Student: The target is a STAS/SEC14 domain-containing protein from Bacillota.

Target sequence: MLNRKSPGGSMFPYYYKGGEIHCLKFGSMYQRYDDFLKVMIAEEEFIRSTHKQLRVWVDFYKTDLKQEGLVVFVDFLLRIQEQLVKLSIVGLSFSNVYRCKKLLKKAGITLPVQFFKDPEDAKTWLVHERA

Starting antibody Fv, numbered sequentially along each chain: VH: QVQLVQSGAEVKKPGASVKVSCKASGYTSPMDPIHWVRQAPGQGLEWMGRIYLGADLTKYAPRLQDRVTMTRDTSTSTVYMELSSLRSEDTAVYYCARTDRSLPMGYWGQGTTVTVSS VL: DVVMTQSPLSLPVTLGQPASISCKSSQSLLFDFGINYLHWFQQRPGQSPRRLIYKASRRDSGVPDRFSGSGSGTDFTLKISRVEAEDVGVYYCMQDFYTPLTFGQGTRLEIK

Computed backbone of the complex, before any changes:
């Protein structure tokens, strides 16, 4: 097998416009916190096993775990931040973007993080050299 | 404050199984794995594996994977390590240790002595 | 498996003098930005292990500044600038870059 799938179902490695990126497929979990937590933990271990610096985008489409889920997500980012070059996020509601930004600031995360509506813009930004 | 409290000492015969518990209290995260590490008398530390409280995800040391099982009870914040087909070489102190903010084994239980003798 | 080799295995030291413990890994533990996945633990007699140093050189909370860690890649050192009676015990290096996690054999520090 030339490629493999991450626990969340993304092809690894994956190349977009000549740049290697990784997708965290956290979507379509609605309010199922336990399913979200399980996939997120599995993806953390997968990312650690790559021993790579990664450009990551996160898809939250049809997943709404409000404050509780975002707290755990920011904790996840803190655990792997040394392996993240840039992070883009799609699929959050307006209110959850606001909550996530507040949590990121409180946690002191310094890596570039950007929110997008369109996944193509999120992926394009990841392979762009500017922060 | 995070605290890990383990079950009491056990004496077993060769061929039996032992199940050691580790209860986490205080501030804990479902994202922090709980590791099991053992230490035979006068010997060093050996990593056995780890499990998460937040998810049924386990990883075992290859040397032990045929004999070790780790389980969890989220309602009591407790993890269990079961070692089967015990041998005299399994006589050791068994520790649980929790990862702290992605830094391994920042919090340790008090240890559980397991003695395997005929 | 990554083999972690400590030297010396027994370290008698005069009270108030420095001590130095070597740890060598069979594979590089160095990641980007100078991050080394090597950690040091202390086990006092009759006690559980305690983390002292993480990521090769960073002192854990509550660890006296007489303890320091250095090194990179495959070669690491734990130093105690001035040994005190409470420092008696066994010191272990450990790596968590690769699975399974592996420890050094331990270095027993004693006051002579």
């Amino acid at each position: 097998m030339l490629n493999r799938k991450s626990p969340g179902g993304s092809m690894f490695p994956y190349y977009y416009k000549g740049g290697e990126i990784h997708c965290l497929k956290f979507g379509s979990m609605y309010q199922r916190y336990d399913d979200f937590l399980k996939v997120m933990i599995a993806e953390e271990e997968f990312i650690r096993s790559t021993h790579k610096q990664l450009r990551v985008w996160v898809d939250f489409y049809k997943t709404d775990l409000k404050q509780e889920g975002l707290v755990v997500f920011v904790d996840f980012l803190l655990r792997i931040q040394e392996q993240l070059v840039k992070l883009s996020i799609v699929g959050l509601s307006f209110s959850n973007v606001y909550r996530c930004k507040k949590l990121l600031k409180k946690a002191g995360i310094t890596l570039p993080v950007q929110f997008f509506k369109d996944p193509e813009d999120a992926k394009t930004w990841l392979v762009h050299e500017r922060a | 404050q995070v605290q890990l409290v383990q079950s009491g000492a056990e004496v077993k015969k060769p061929g039996a199984s032992v199940k050691v518990s580790c209860k986490a209290s205080g501030y804990t995260s479902p994202m922090d794995p709980i590791h099991w590490v053992r230490q035979a008398p006068g010997q060093g530390l050996e990593w056995m594996g780890r499990i998460y409280l937040g998810a049924d995800l386990t990883k075992y040391a290859p040397r032990l994977q045929d004999r070790v099982t780790m389980t969890r009870d989220t309602s009591t914040s407790t993890v269990y390590m079961e070692l089967s087909s015990l041998r005299s070489e399994d006589t050791a102190v068994y520790y649980c240790a929790r990862t702290d903010r992605s830094l391994p084994m920042g919090y340790w239980g008090q240890g559980t002595t397991v003695t395997v003798s005929s | 498996d990554v083999v972690m080799t400590q030297s010396p295995l027994s370290l008698p030291v005069t009270l108030g003098q420095p001590a130095s413990i070597s740890c060598k890994s069979s594979q590089s533990l160095l990641f980007d930005f100078g991050i080394n996945y090597l950690h040091w633990f202390q086990q006092r007699p009759g006690q559980s292990p305690r983390r002292l140093i993480y990521k090769a050189s960073r002192r854990d909370s509550g660890v006296p500044d007489r303890f320091s860690g250095s090194g990179s890649g495959t070669d690491f050192t734990l130093k105690i600038s001035r040994v005190e009676a409470e420092d008696v015990g066994v010191y272990y290096c450990m790596q968590d870059f690769y699975t399974p996690l592996t420890f050094g054999q331990g270095t027993r520090l004693e006051i002579k």

Tutor: Every structure and effect here comes from a computer prediction of the interface, not from measurement.

Student: Heavy Met31 rests against target Leu37, Met40, Ile41, Val72, Phe76 and Arg79, with a backbone hydrogen bond to that arginine. Light Phe33 touches target Gln53. Following heavy M31F + light F33W, how does the binder compare with the start?

Tutor: It is predicted to bind far worse, with no reliable pose. Both side chains grow, so crowding is possible, but neither change can be singled out.

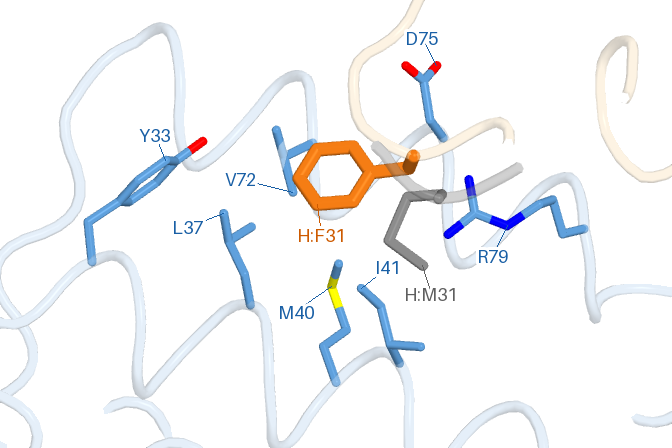
Heavy M31F, with the old side chain gray, the new one orange, and target residues including Met40, Ile41 and Val72 blue. Each close-up shows one of several predicted models, with close polar atoms joined by dashes; the text counts only contacts that most of the models share.

Student: Heavy Pro30 touches target Leu37, and heavy Ser102 grazes target Arg48 and Arg79. How does heavy P30S + S102G compare in affinity?

Tutor: It falls far short of the start in predicted affinity and cannot be placed confidently. Losing proline and adding glycine may loosen the two loops.

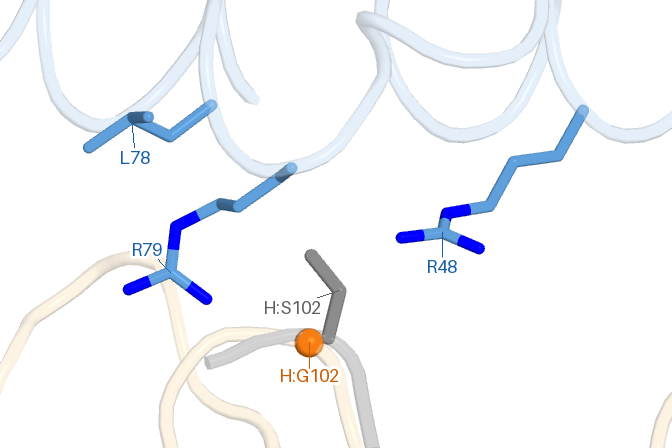
Heavy S102G, overlaid on the earlier pose, near target Arg48, Leu78 and Arg79.

Student: Heavy Tyr52 lies against target Ile41 and Glu45, hydrogen-bonding to the latter. Light Phe31 contacts target His51, Lys52, Gln53 and Gln83. Is heavy Y52N + light F31D bad news?

Tutor: Yes, very bad news for predicted binding, and the pose is uncertain. Trading two aromatic rings for short polar groups probably sacrifices packing.

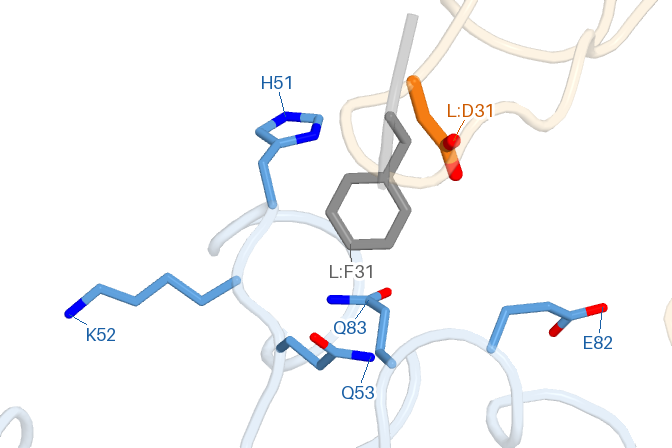
Light F31D beside target His51, Lys52, Gln53 and Gln83.

Student: Light Tyr37 hydrogen-bonds to target Glu82, as heavy Tyr52 does to target Glu45. What consequence does heavy Y52K + light Y37Q have?

Tutor: Modelled binding becomes much weaker, without a dependable structure. Lysine and glutamine can both bond to glutamate, but may not reproduce the tyrosines' shape.

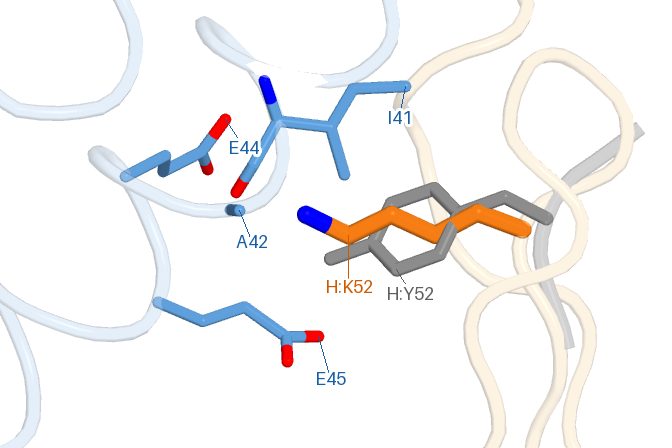
Heavy Y52K, overlaid on the earlier pose, near target Ile41 and Glu45.

Student: What is the net effect of heavy S102T alone, where serine only brushes target Arg48 and Arg79?

Tutor: A large predicted loss, with no trustworthy pose. Such faint contacts don't explain it, though threonine's branch might disturb this CDR-H3 loop.

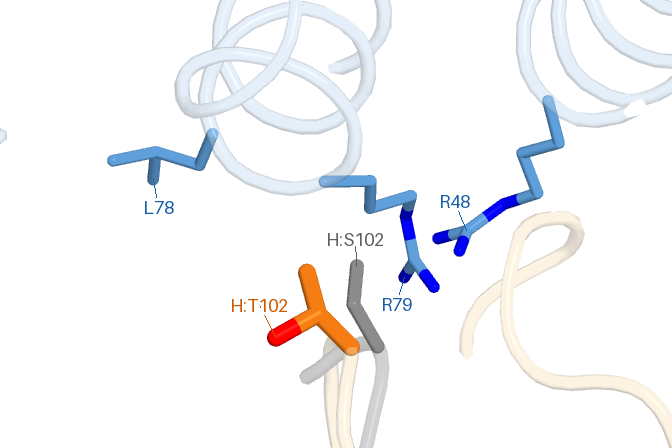
Heavy S102T, overlaid on the earlier pose, near target Arg48, Leu78 and Arg79.

Student: Heavy Met31 sits among the target's helices, while light Phe97 touches target His51 and makes a backbone hydrogen bond to it. How does heavy M31F + light F97Y compare with the start?

Tutor: It is expected to bind far worse, and its placement is unclear. Suspicion falls on heavy M31F, shared with the first mutant, but neither mutant isolates it.

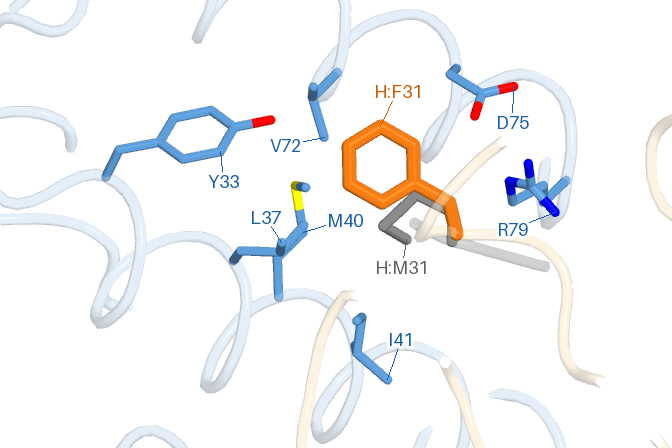
Heavy M31F, overlaid on the earlier pose, among target Leu37, Met40, Ile41 and Val72.

Student: Heavy Y52F keeps the ring that meets target Ile41 but drops the hydroxyl bonded to target Glu45. How does its affinity compare?

Tutor: It falls far short in the prediction, which settles on no convincing pose. Only the hydroxyl is removed, so its hydrogen bond probably matters greatly.

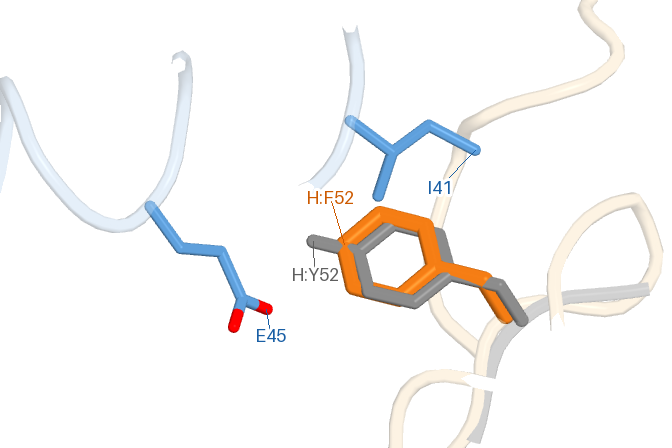
Heavy Y52F, overlaid on the earlier pose, beside target Ile41 and Glu45.

Student: Heavy Arg50 forms a salt bridge with target Glu45, and light Ile35 leans on target Glu82. Is heavy R50Y + light I35N bad news?

Tutor: Yes, predicted binding is worse, so the start remains the current lead. Each new residue touches and hydrogen-bonds to its glutamate, but the salt bridge goes, as does light Phe97's backbone bond to target His51. The neutral bonds may not repay those losses.

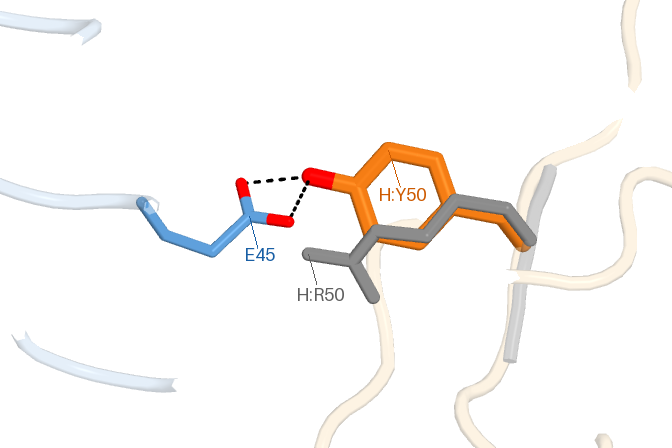
Heavy R50Y beside target Glu45.

Student: Heavy Leu57, in CDR-H2, contacts target Ile41 and Ala42. What does heavy L57Y do to binding?

Tutor: Predicted binding becomes stronger, making this mutant the current lead. Tyrosine keeps both contacts and also reaches target Glu45, so it probably helps by covering more of that helix.

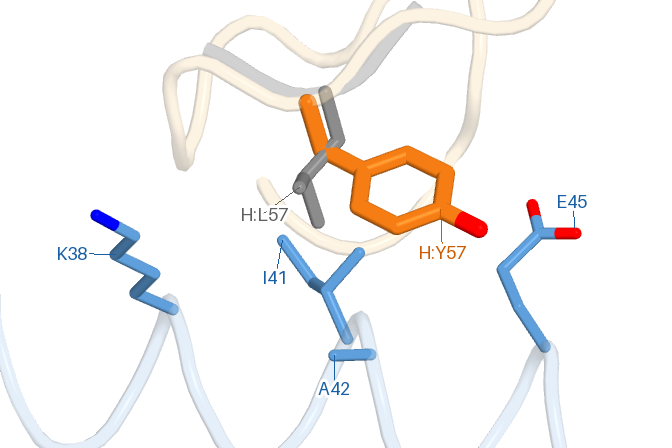
Heavy L57Y beside target Lys38, Ile41, Ala42 and Glu45.

Student: In this lead, heavy Met31 touches target Met40, Ile41, Val72, Phe76 and Arg79, and light Ile35 still meets target Glu82. What is the net effect of heavy M31Q + light I35N?

Tutor: A large computed loss, leaving the pose unresolved. A polar amide probably suits the mostly oily pocket around heavy position 31 poorly, although the light change may contribute.

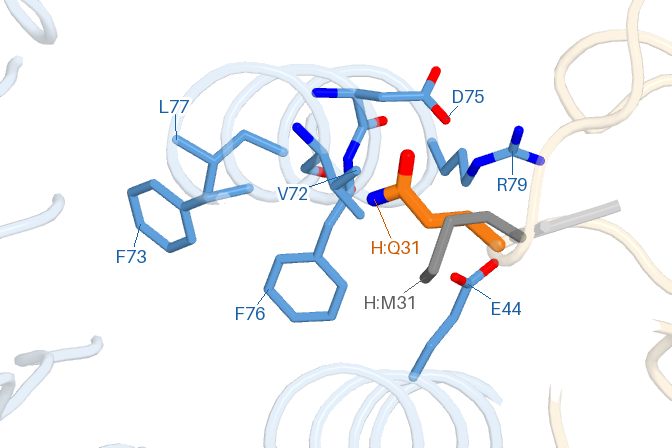
Heavy M31Q, overlaid on the earlier pose, near target Val72, Phe76 and Arg79.

Student: Light Phe33 now only skims target Gln53, and light Phe97 rests on target His51. Following light F33K + F97Y, how does the binder compare?

Tutor: It is predicted to bind better, and both changes join the current lead. Light Tyr97 keeps the His51 contact and regains the backbone hydrogen bond, while light Lys33 hardly reaches Gln53. A better-seated loop or the removal of a little-used oily ring could explain the gain.

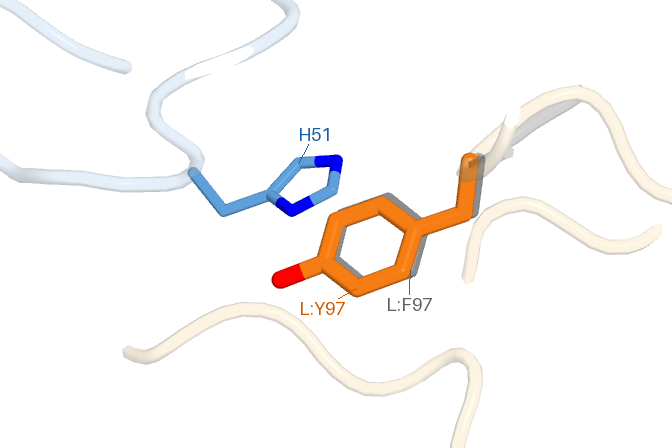
Light F97Y beside target His51.

Student: Heavy Met31 occupies its pocket, with a backbone bond to target Arg79, while light Thr99 has no steady target contact. Is heavy M31L + light T99D bad news?

Tutor: No, it's good news for predicted binding, and this becomes the current lead. Heavy Leu31 keeps methionine's contacts and adds target Asp75, and heavy Ser102 gains a hydrogen bond to the backbone of target Arg79. Light Asp99 lies near the like-charged target Glu45, which would normally repel it. Leucine may fit more snugly, but the two contributions cannot be separated.

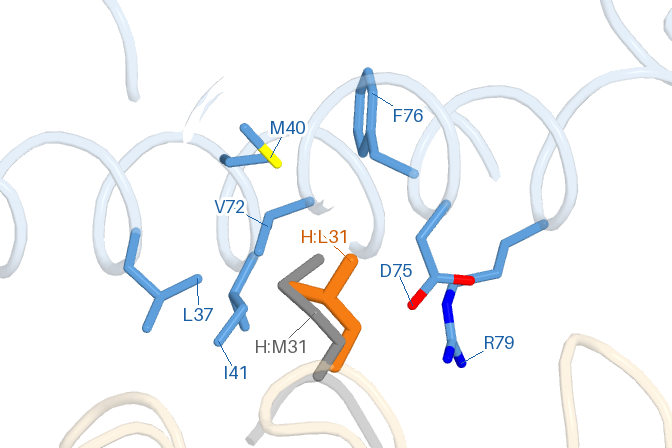
Heavy M31L among target Met40, Ile41, Val72, Asp75, Phe76 and Arg79.

Student: Heavy Ser29 hydrogen-bonds to target Asp75 and Arg79, and heavy Ser102 to that arginine's backbone. What consequence does heavy S29N + S102A have?

Tutor: Essentially none for modelled binding, so the current lead stays. Heavy Asn29 keeps only the Asp75 bond, and heavy Ala102 rests against Arg79. That packing may offset the lost bonds.

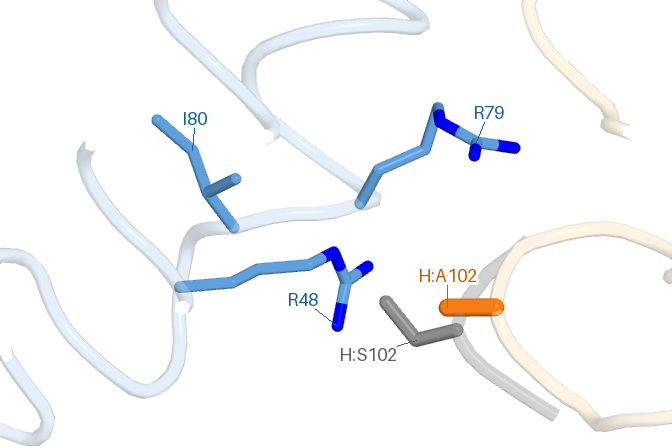
Heavy S102A near target Arg48, Arg79 and Ile80.

Student: Heavy Leu31 spans the pocket from target Met40 to Arg79, and heavy Tyr57 covers target Ile41, Ala42 and Glu45. What is the net effect of heavy L31F + Y57F?

Tutor: No clear effect is predicted, and neither change is kept. Heavy Phe57 retains tyrosine's contacts. Heavy Phe31 touches target Leu37, Met40, Ile41 and Val72, but leaves Asp75, Phe76 and Arg79. Heavy Ser29 loses its bonds, and heavy Pro30 its contact. In return, heavy Ala55 meets target Leu37 and heavy Asp56 forms a salt bridge with target Lys38. This apparent compensation suggests phenylalanine can fit at heavy position 31 in some backgrounds.

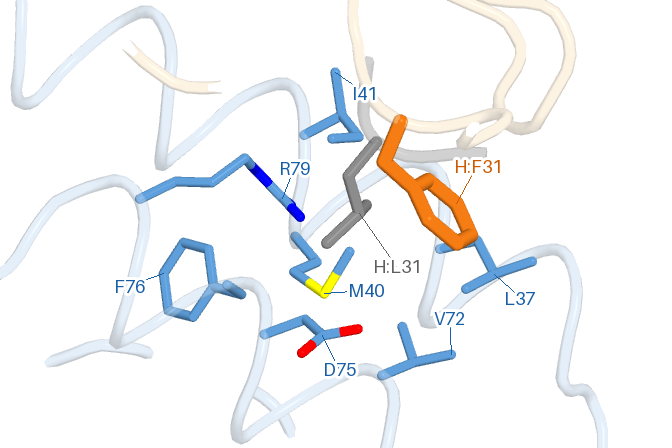
Heavy L31F among target Leu37, Met40, Ile41, Val72 and Phe76.

Student: Heavy Tyr52 still contacts target Ile41 and bonds to target Glu45. Following heavy Y52M, how does the binder compare with the current lead?

Tutor: It is expected to bind far worse. Methionine touches only Ile41. Heavy Lys59 gains a salt bridge to Glu45, but heavy Ser29, Pro30 and Leu31 lose their respective links to target Arg79, Leu37 and Met40. Again, a nonpolar side chain seems unable to stand in for this tyrosine.

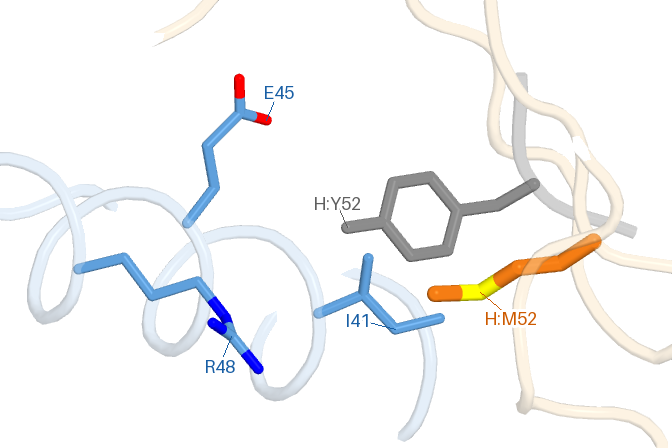
Heavy Y52M near target Ile41, Glu45 and Arg48.

Student: Heavy Gly54 scarcely reaches target Leu37 and Ile41. How does heavy G54V compare in affinity?

Tutor: It closely matches the current lead in predicted affinity and is not kept. Valine contacts Leu37 as heavy Pro30 lets go of it, and heavy Ser102 trades its bond with target Arg79 for packing. These exchanges plausibly cancel.

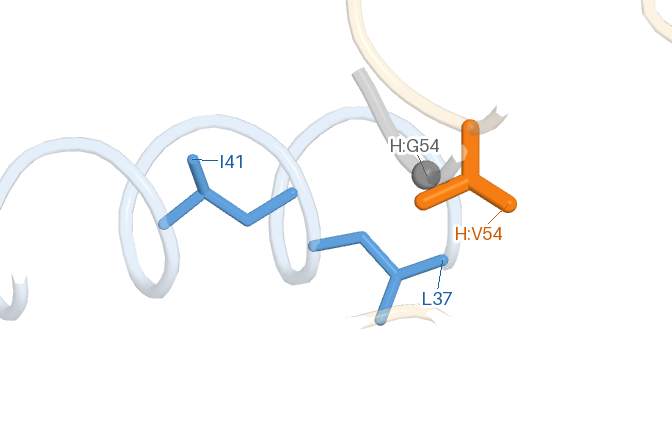
Heavy G54V beside target Leu37 and Ile41.

Student: Heavy Ser29 bonds to both target Asp75 and Arg79. Is heavy S29D bad news?

Tutor: Yes, computed binding is worse. The new aspartate sits close to Asp75, and the like charges probably repel. Heavy Pro30 also loses target Leu37, and heavy Ser102 its bond to target Arg79.

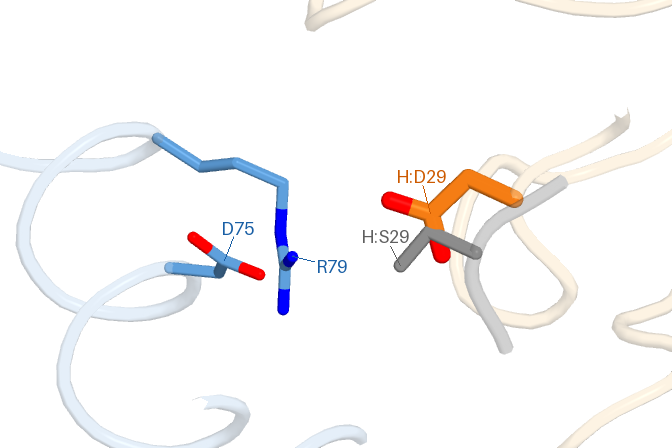
Heavy S29D beside target Asp75 and Arg79.

Student: Which design ranks best overall?

Tutor: The one carrying heavy M31L + L57Y and light F33K + F97Y + T99D. It is predicted to bind far better than the start, with a confidently modelled interface.

Its sequence: VH: QVQLVQSGAEVKKPGASVKVSCKASGYTSPLDPIHWVRQAPGQGLEWMGRIYLGADYTKYAPRLQDRVTMTRDTSTSTVYMELSSLRSEDTAVYYCARTDRSLPMGYWGQGTTVTVSS VL: DVVMTQSPLSLPVTLGQPASISCKSSQSLLFDKGINYLHWFQQRPGQSPRRLIYKASRRDSGVPDRFSGSGSGTDFTLKISRVEAEDVGVYYCMQDYYDPLTFGQGTRLEIK

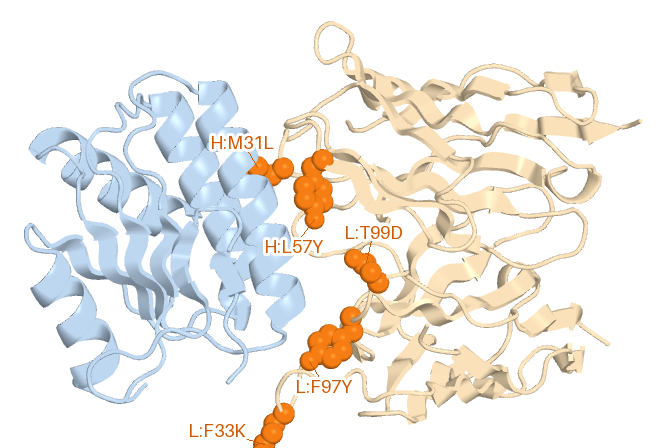
The final complex, with the target pale blue, the binder pale orange, and side chains that differ from the start as orange spheres.

Student: What does this target want from a binder?

Tutor: The predictions favor a hydrophobic residue at heavy position 31, leucine in the best design, among target Met40, Ile41, Val72 and Phe76. Beside it, heavy position 29 suits a neutral hydrogen-bond donor for target Asp75, while heavy Asp32 pairs with target Arg79. Around target Ile41 and Glu45, they favor heavy Tyr52 with its hydroxyl, an aromatic ring at heavy 57, and probably heavy Arg50's positive charge.

In the best model, aromatic residues at light 31, 97 and 98 meet target His51, while light Ile35, Tyr37 and Lys55 engage target Glu82, though none is changed alone.

The predictions argue against replacing heavy Tyr52, putting an acid at heavy 29 or threonine at heavy 102, and, less certainly, making heavy 31 polar.